# Nanobody design against a mycobacterial S-adenosylmethionine tRNA ribosyltransferase

The target was an S-adenosylmethionine tRNA ribosyltransferase from Mycobacterium, possibly just one domain of it.

Target sequence: MVDELRRVLAGGGAAARHAEIALGEGPLRQRLSASIRALAEHRGPRSSICPSDAARAVGGNDWRDLMADAYGAARELAKGGSIEITQRGAVLDPAGQWRGPIRIRSTGRRS

The site lay near the N-terminus, where helical residues R6, L9, A10, A16, R17, E20 and L23 mixed charged and nonpolar side chains beside loop residues such as G12, G13 and E25.

Starting nanobody (VHH): DVQLVESGGGLVQPGGSLRLSCAASESVSRFYSIAWYRQGPGEQRELVAVILPNGLTVYADSVKGRFTISRDNAKNMVYLLMSNLRPEDTAVYYCNRLFGNPWGQGTQVTVSS

The predicted pose of the binder on its target:
Amino acid sequence: MVDELRRVLAGGGAAARHAEIALGEGPLRQRLSASIRALAEHRGPRSSICPSDAARAVGGNDWRDLMADAYGAARELAKGGSIEITQRGAVLDPAGQWRGPIRIRSTGRRS
Amino acid sequence: DVQLVESGGGLVQPGGSLRLSCAASESVSRFYSIAWYRQGPGEQRELVAVILPNGLTVYADSVKGRFTISRDNAKNMVYLLMSNLRPEDTAVYYCNRLFGNPWGQGTQVTVSS
Repeated sequence: MVDELRRVLAGGGAAARHAEIALGEGPLRQRLSASIRALAEHRGPRSSICPSDAARAVGGNDWRDLMADAYGAARELAKGGSIEITQRGAVLDPAGQWRGPIRIRSTGRRS
Repeated sequence: DVQLVESGGGLVQPGGSLRLSCAASESVSRFYSIAWYRQGPGEQRELVAVILPNGLTVYADSVKGRFTISRDNAKNMVYLLMSNLRPEDTAVYYCNRLFGNPWGQGTQVTVSS
């Protein structure tokens, strides 16, 4: 996943600023949010990522330790409208209580 | 208003090597991603390589395996080592903060047989 962030950064465009933040040395939650944005936007709204893709991109082999923060970042981004959280094809309420595997996809650009 | 100064360009034969230098302030060198860009005649400026403050490097596909970006924090310098140069690498090379402005004068690299 780090290599995907590198490709996003090298490609330029709007997602590249997110990729730079994700690869940088800022606060963990900010890096995870940026990783979700960069990866989801790069794959486009017809594809999806899981929270572990973002956690692996930031934490490498220690990615499991980051999963709670990755879910939290995904909820915040979904509340802001830049992504959707889905499960079994249904869009979930980001404030709801859901369990089990989820997917993340871009909704398109937000200001 | 941060300025970076490029140097080290020149005329080189195909297959040759050249090292470009980018002098930056201490704050820019420590806290910003530094990128090399290039612009050939009549072309748009393109990203060549990036080095992040944590030392991570990123390369355009066109230069992977041939170019190496590096940083010497003690000297506040960023370098681009270019190996196995080809005529298509001929361009004015610029260093800047990633997504930064303004641009310096650049340094001309000419690869000619």

Both chains were numbered sequentially, without an antibody numbering scheme. All structures and outcomes were computed, and none was confirmed by experiment.

The nanobody initially met the target through S33 in CDR1, L52, N54, L56 and V58 in CDR2, L98 and F99 in CDR3, and framework residue L47. Each candidate added mutations to the incumbent, the best nanobody up to that point, and was compared with it.

## 1. F31L, S33N and L56I

Binder F31 had no steady target contact, S33 hydrogen-bonded to target E20, and L56 packed against target R6 and L23. Seemingly, this candidate's predicted affinity was lower than the incumbent's. It yielded no reliable pose, so the loss could not be traced to any one mutation.

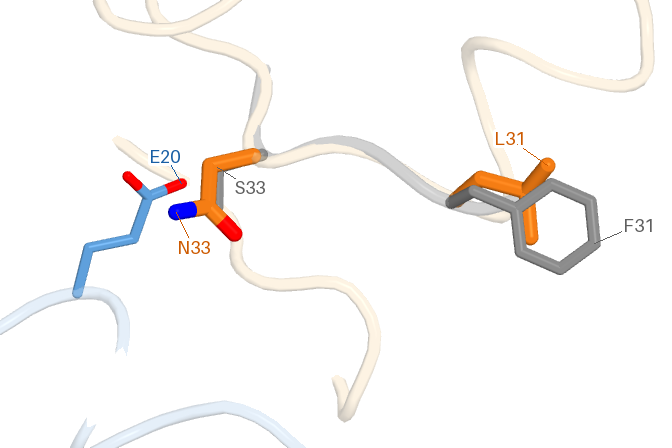
S33N and F31L are overlaid on the earlier pose near target E20, with old side chains in gray, new ones in orange and target residues in blue. Here and below, any dashes link polar atoms that lie close in one sampled model; the description keeps to bonds found in a majority of the models.

## 2. S33N, L52M and F99I

Binder S33 bonded to target E20, L52 rested on target L23, and F99 lay against target A16 and R17. Relative to the incumbent, the combination seemed to disfavor complex formation in the model. Its placement was uncertain, and with several contact residues changed together, the cause stayed open.

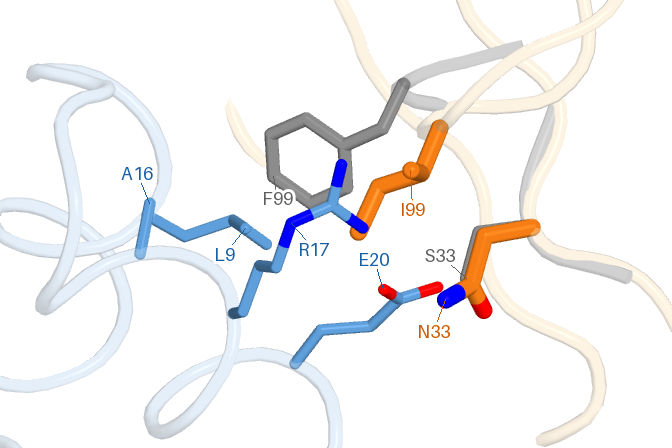
F99I and S33N are overlaid on the earlier pose beside target L9, A16, R17 and E20.

## 3. Y59W

Binder Y59, in CDR2, only grazed target A10. With Y59W, predicted binding would probably be about the same. Tryptophan also just brushed A10, suggesting that this position was too peripheral for a larger ring to matter. The incumbent stayed.

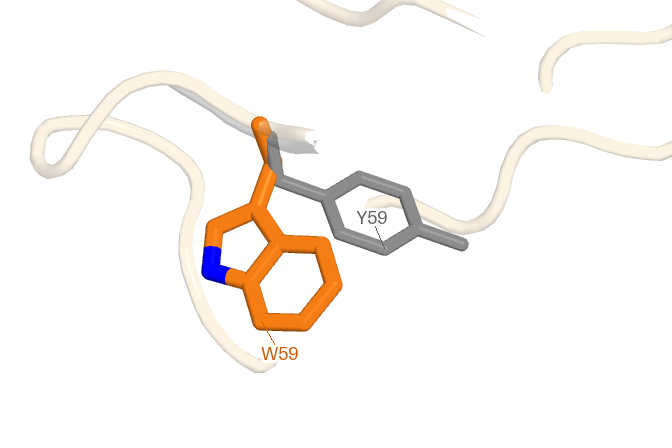
Y59W is shown with no target residue close enough to be drawn.

## 4. L52W

Binder L52 made a nonpolar contact with target L23. The L52W candidate showed poorer predicted binding. No dependable pose emerged, but the rigid indole may have fitted badly in a space that suited leucine.

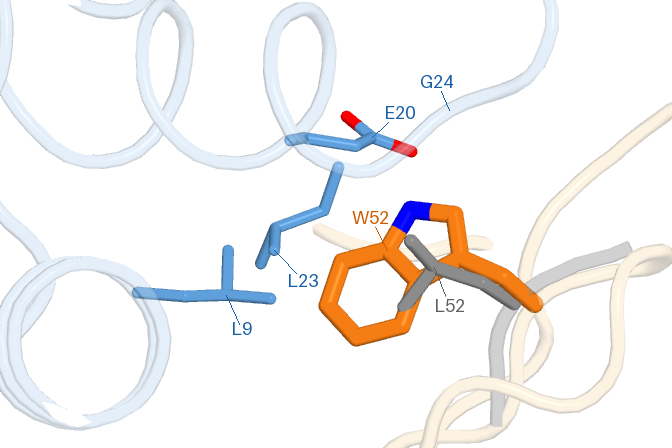
L52W is overlaid on the earlier pose among target L9, E20, L23 and G24.

## 5. F99Y

The ring of binder F99 packed against target A16 and R17. Predicted affinity following F99Y turned out lower, and the complex could not be modelled with confidence. Tyrosine adds only a hydroxyl, so the extra length or polarity probably suited this spot poorly.

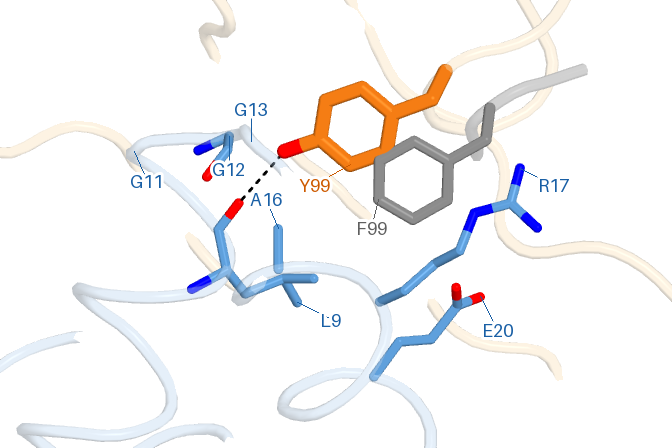
F99Y is shown with target L9, G11, G12, G13, A16, R17 and E20.

## 6. L52A, Y59D and F99D

Binder L52 touched target L23, Y59 skimmed target A10, and F99 covered target A16 and R17. The model suggested that these mutations hindered recognition of the target. The pose was unresolved. Together they removed much nonpolar surface and added negative charge, either of which could have contributed.

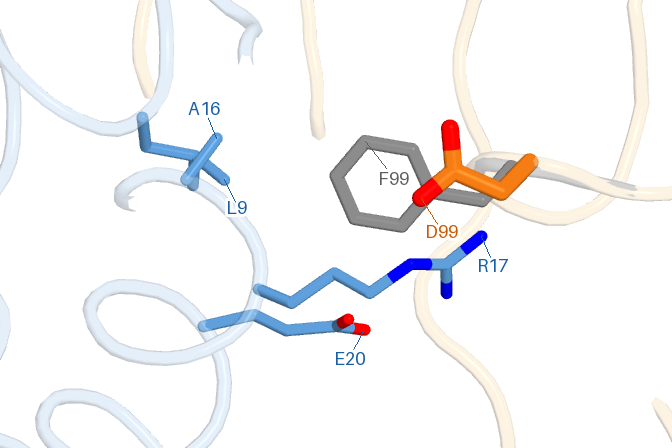
F99D is overlaid on the earlier pose near target L9, A16, R17 and E20.

## 7. L56N

Binder L56 leaned on target R6 and L23. The L56N candidate's computed affinity appeared lower than the incumbent's, and it had no trustworthy pose. Asparagine resembles leucine in size, so its polar amide was the likely problem beside the greasy side chain of target L23.

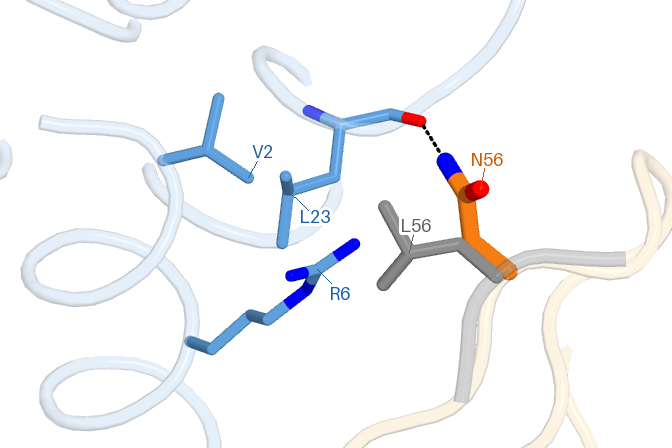
L56N is shown with target V2, R6 and L23.

## 8. F99I

Binder F99 again started against target A16 and R17. Relative to the incumbent, F99I alone was predicted to disfavor complex formation. The binder's position was left uncertain. Isoleucine is also nonpolar, which implied that the size or flat shape of the phenyl ring mattered.

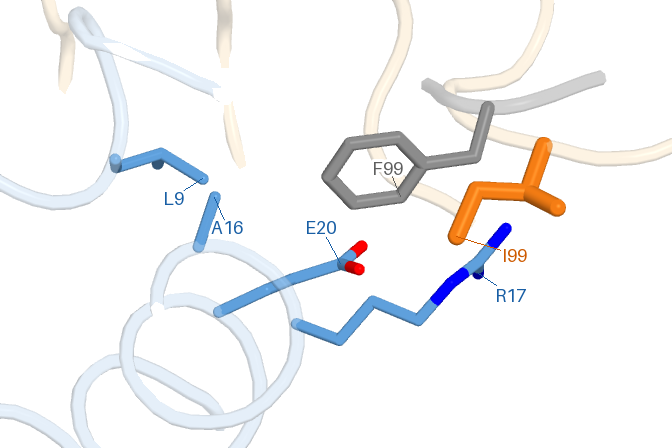
F99I is overlaid on the earlier pose with target L9, A16, R17 and E20.

## 9. V58A

Binder V58 packed against target R6, L9 and A10. With V58A, binding to the target was expected to improve. Alanine kept R6 and L9 and lost A10, while binder V50 gained a contact with target L9. The smaller side chain may have let CDR2 settle closer to the helix. This candidate became the incumbent.

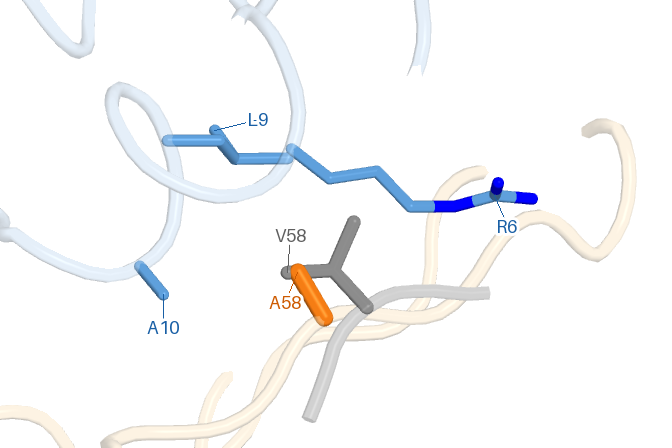
V58A is shown with target R6, L9 and A10.

## 10. F99Y with A58 in place

In the new incumbent, binder F99 still sat on target A16 and R17. The F99Y candidate showed much poorer predicted binding and no credible pose. The change at position 58 had evidently not made the hydroxyl any more acceptable.

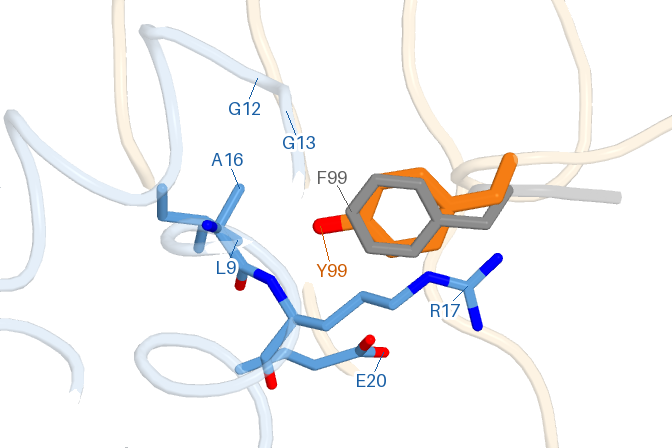
F99Y is shown with target L9, G12, G13, A16, R17 and E20.

## 11. T57W

Binder T57, in CDR2, hydrogen-bonded to target R6 through its backbone. Computed affinity following T57W turned out essentially unchanged. Tryptophan preserved that bond and added packing against R6, with no clear benefit. The useful interaction here probably belonged to the main chain, and T57 was retained.

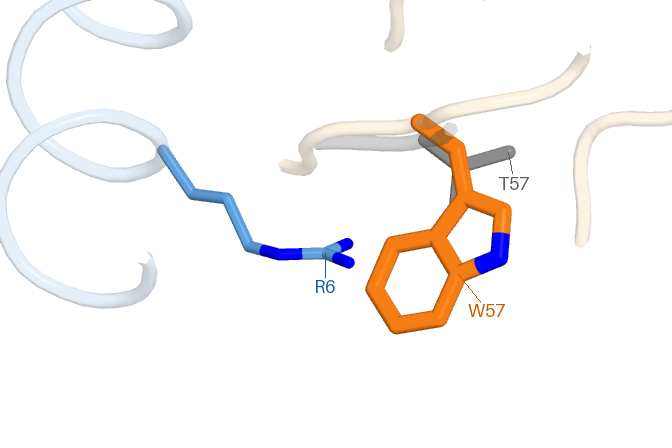
T57W is shown beside target R6.

## 12. S33T, L56I and F99Y

Binder S33 bonded to target E20, L56 contacted target R6 and L23, and F99 contacted target A16 and R17. The model suggested that this set hindered recognition of the target.

T33 kept the hydrogen bond and also packed on E20, while I56 touched only L23. Y99 hydrogen-bonded to the backbone of target G12 and G13 and packed against G12 and A16, but lost R17. Given the earlier results, F99Y was a plausible cause despite its new bonds, although this candidate did not isolate it.

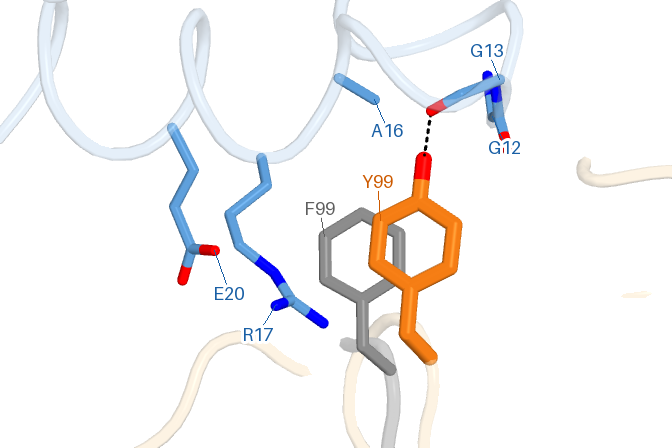
F99Y is shown with target G12, G13, A16, R17 and E20.

## 13. L56I

Binder L56 spanned target R6 and L23. With L56I as the only mutation, predicted affinity seemed higher than the incumbent's. Isoleucine retained L23 but lost R6, so the contacts did not explain the gain. Its branched shape may have fitted CDR2 better while keeping the position nonpolar. The new incumbent carried V58A and L56I.

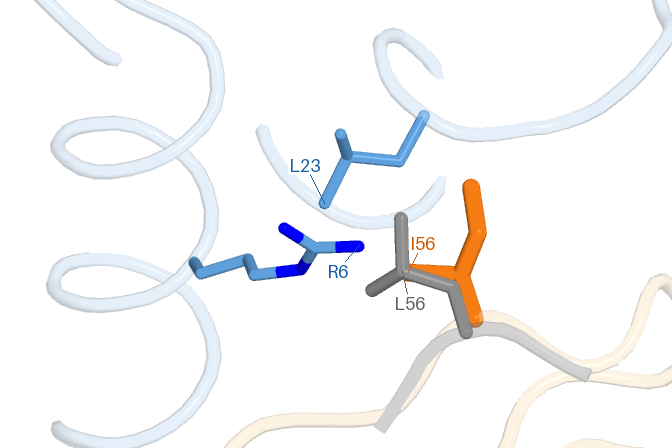
L56I is shown with target R6 and L23.

## 14. S33N, I34M and N101T

Binder S33 hydrogen-bonded to target E20, whereas I34 in CDR1 and N101 in CDR3 had no lasting target contact. Relative to the incumbent, these mutations were predicted to strongly disfavor complex formation. No convincing pose was found. Residues away from the interface can support loop shape, so none of the mutations could be excluded as a cause.

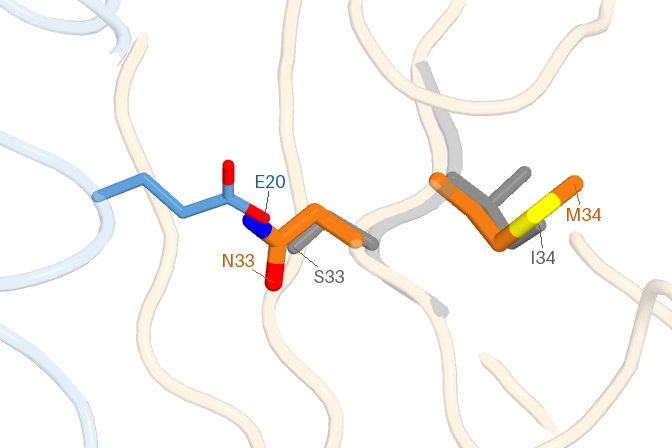
S33N and I34M are overlaid on the earlier pose near target E20.

## 15. V28L, S33N and N101T

Neither binder V28, in CDR1, nor N101 touched the target consistently, while S33 bonded to target E20. With these mutations, modelled binding would probably be severely compromised. The pose was again unreliable. This candidate shared both S33N and N101T with the previous one, so their effects could not be separated.

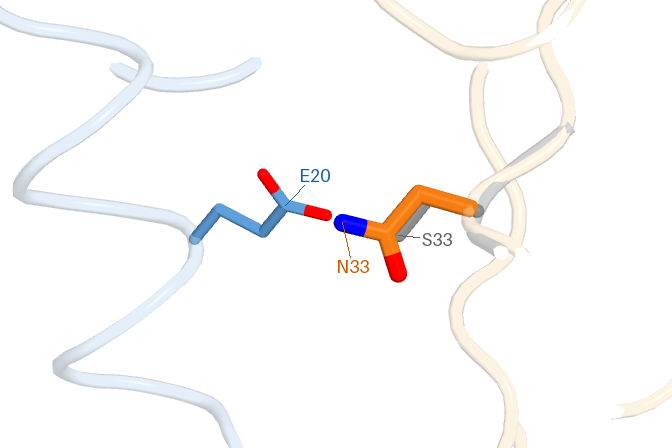
S33N is overlaid on the earlier pose beside target E20.

## 16. R30S, S33N and P53S

Binder R30 in CDR1 and P53 in CDR2 lacked steady target contacts, and S33 held its bond to target E20. The candidate showed far better predicted binding and became the incumbent.

N33 hydrogen-bonded to E20, and neither new serine engaged the target steadily. Elsewhere, binder L52 gained target L9, I56 gained target R6, and F99 gained target E20. Removing a proline and a long, charged side chain may have let the loops seat more closely, but no single mutation could be credited. S33N, previously seen only in losing combinations, was at least compatible with a good predicted interface.

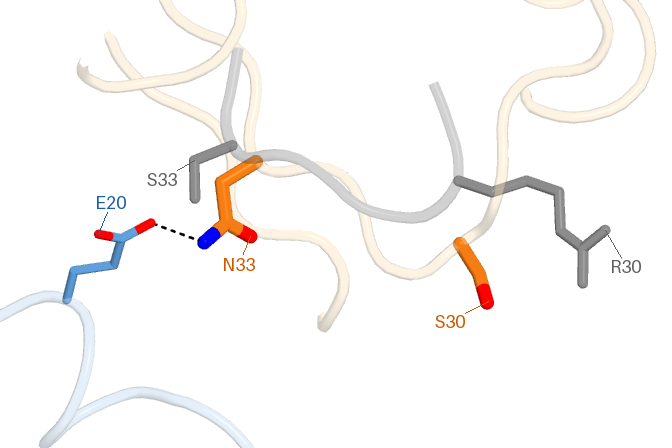
S33N and R30S are shown with target E20.

## 17. L52I

Binder L52 now bridged target L9 and L23. Predicted affinity following L52I turned out lower. Isoleucine kept L9 but lost L23, probably because branching nearer the backbone changed its reach. The incumbent was kept.

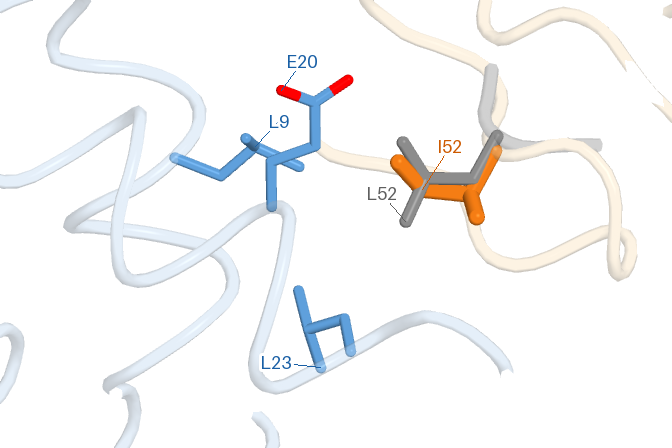
L52I is shown with target L9, E20 and L23.

## The best design and what the target favored

Candidate 16 was the best overall, carrying R30S, S33N, P53S, L56I and V58A. Its predicted binding was far better than the starting nanobody's, and its interface was modelled with confidence.

Final sequence: DVQLVESGGGLVQPGGSLRLSCAASESVSSFYNIAWYRQGPGEQRELVAVILSNGITAYADSVKGRFTISRDNAKNMVYLLMSNLRPEDTAVYYCNRLFGNPWGQGTQVTVSS

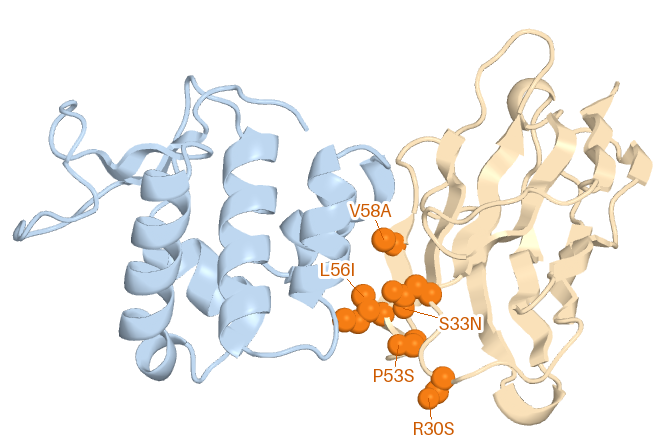
The final complex is shown with the target in pale blue, the binder in pale orange and the side chains that differ from the start as orange spheres.

The predictions favored a closely fitted, nonpolar CDR2 surface over target R6, L9 and L23. That meant leucine at binder position 52 to reach both target leucines, isoleucine at 56 and a small alanine at 58. Binder V50 on target L9 and L47 on target A10 extended this patch. In CDR3, phenylalanine was preferred at 99, against target A16, R17 and E20, with L98 also on E20.

Hydrogen bonds complemented the packing: binder N33 to target E20, binder N54 to target E25 and the backbone of L23, and the backbone of binder T57 to target R6. N33 was favored together with serines at 30 and 53, so the three are best kept as a set.

Tryptophan at binder position 57 or 59 offered no predicted gain. The predictions argued against tryptophan or isoleucine at 52, a polar asparagine at 56, and tyrosine or isoleucine at 99.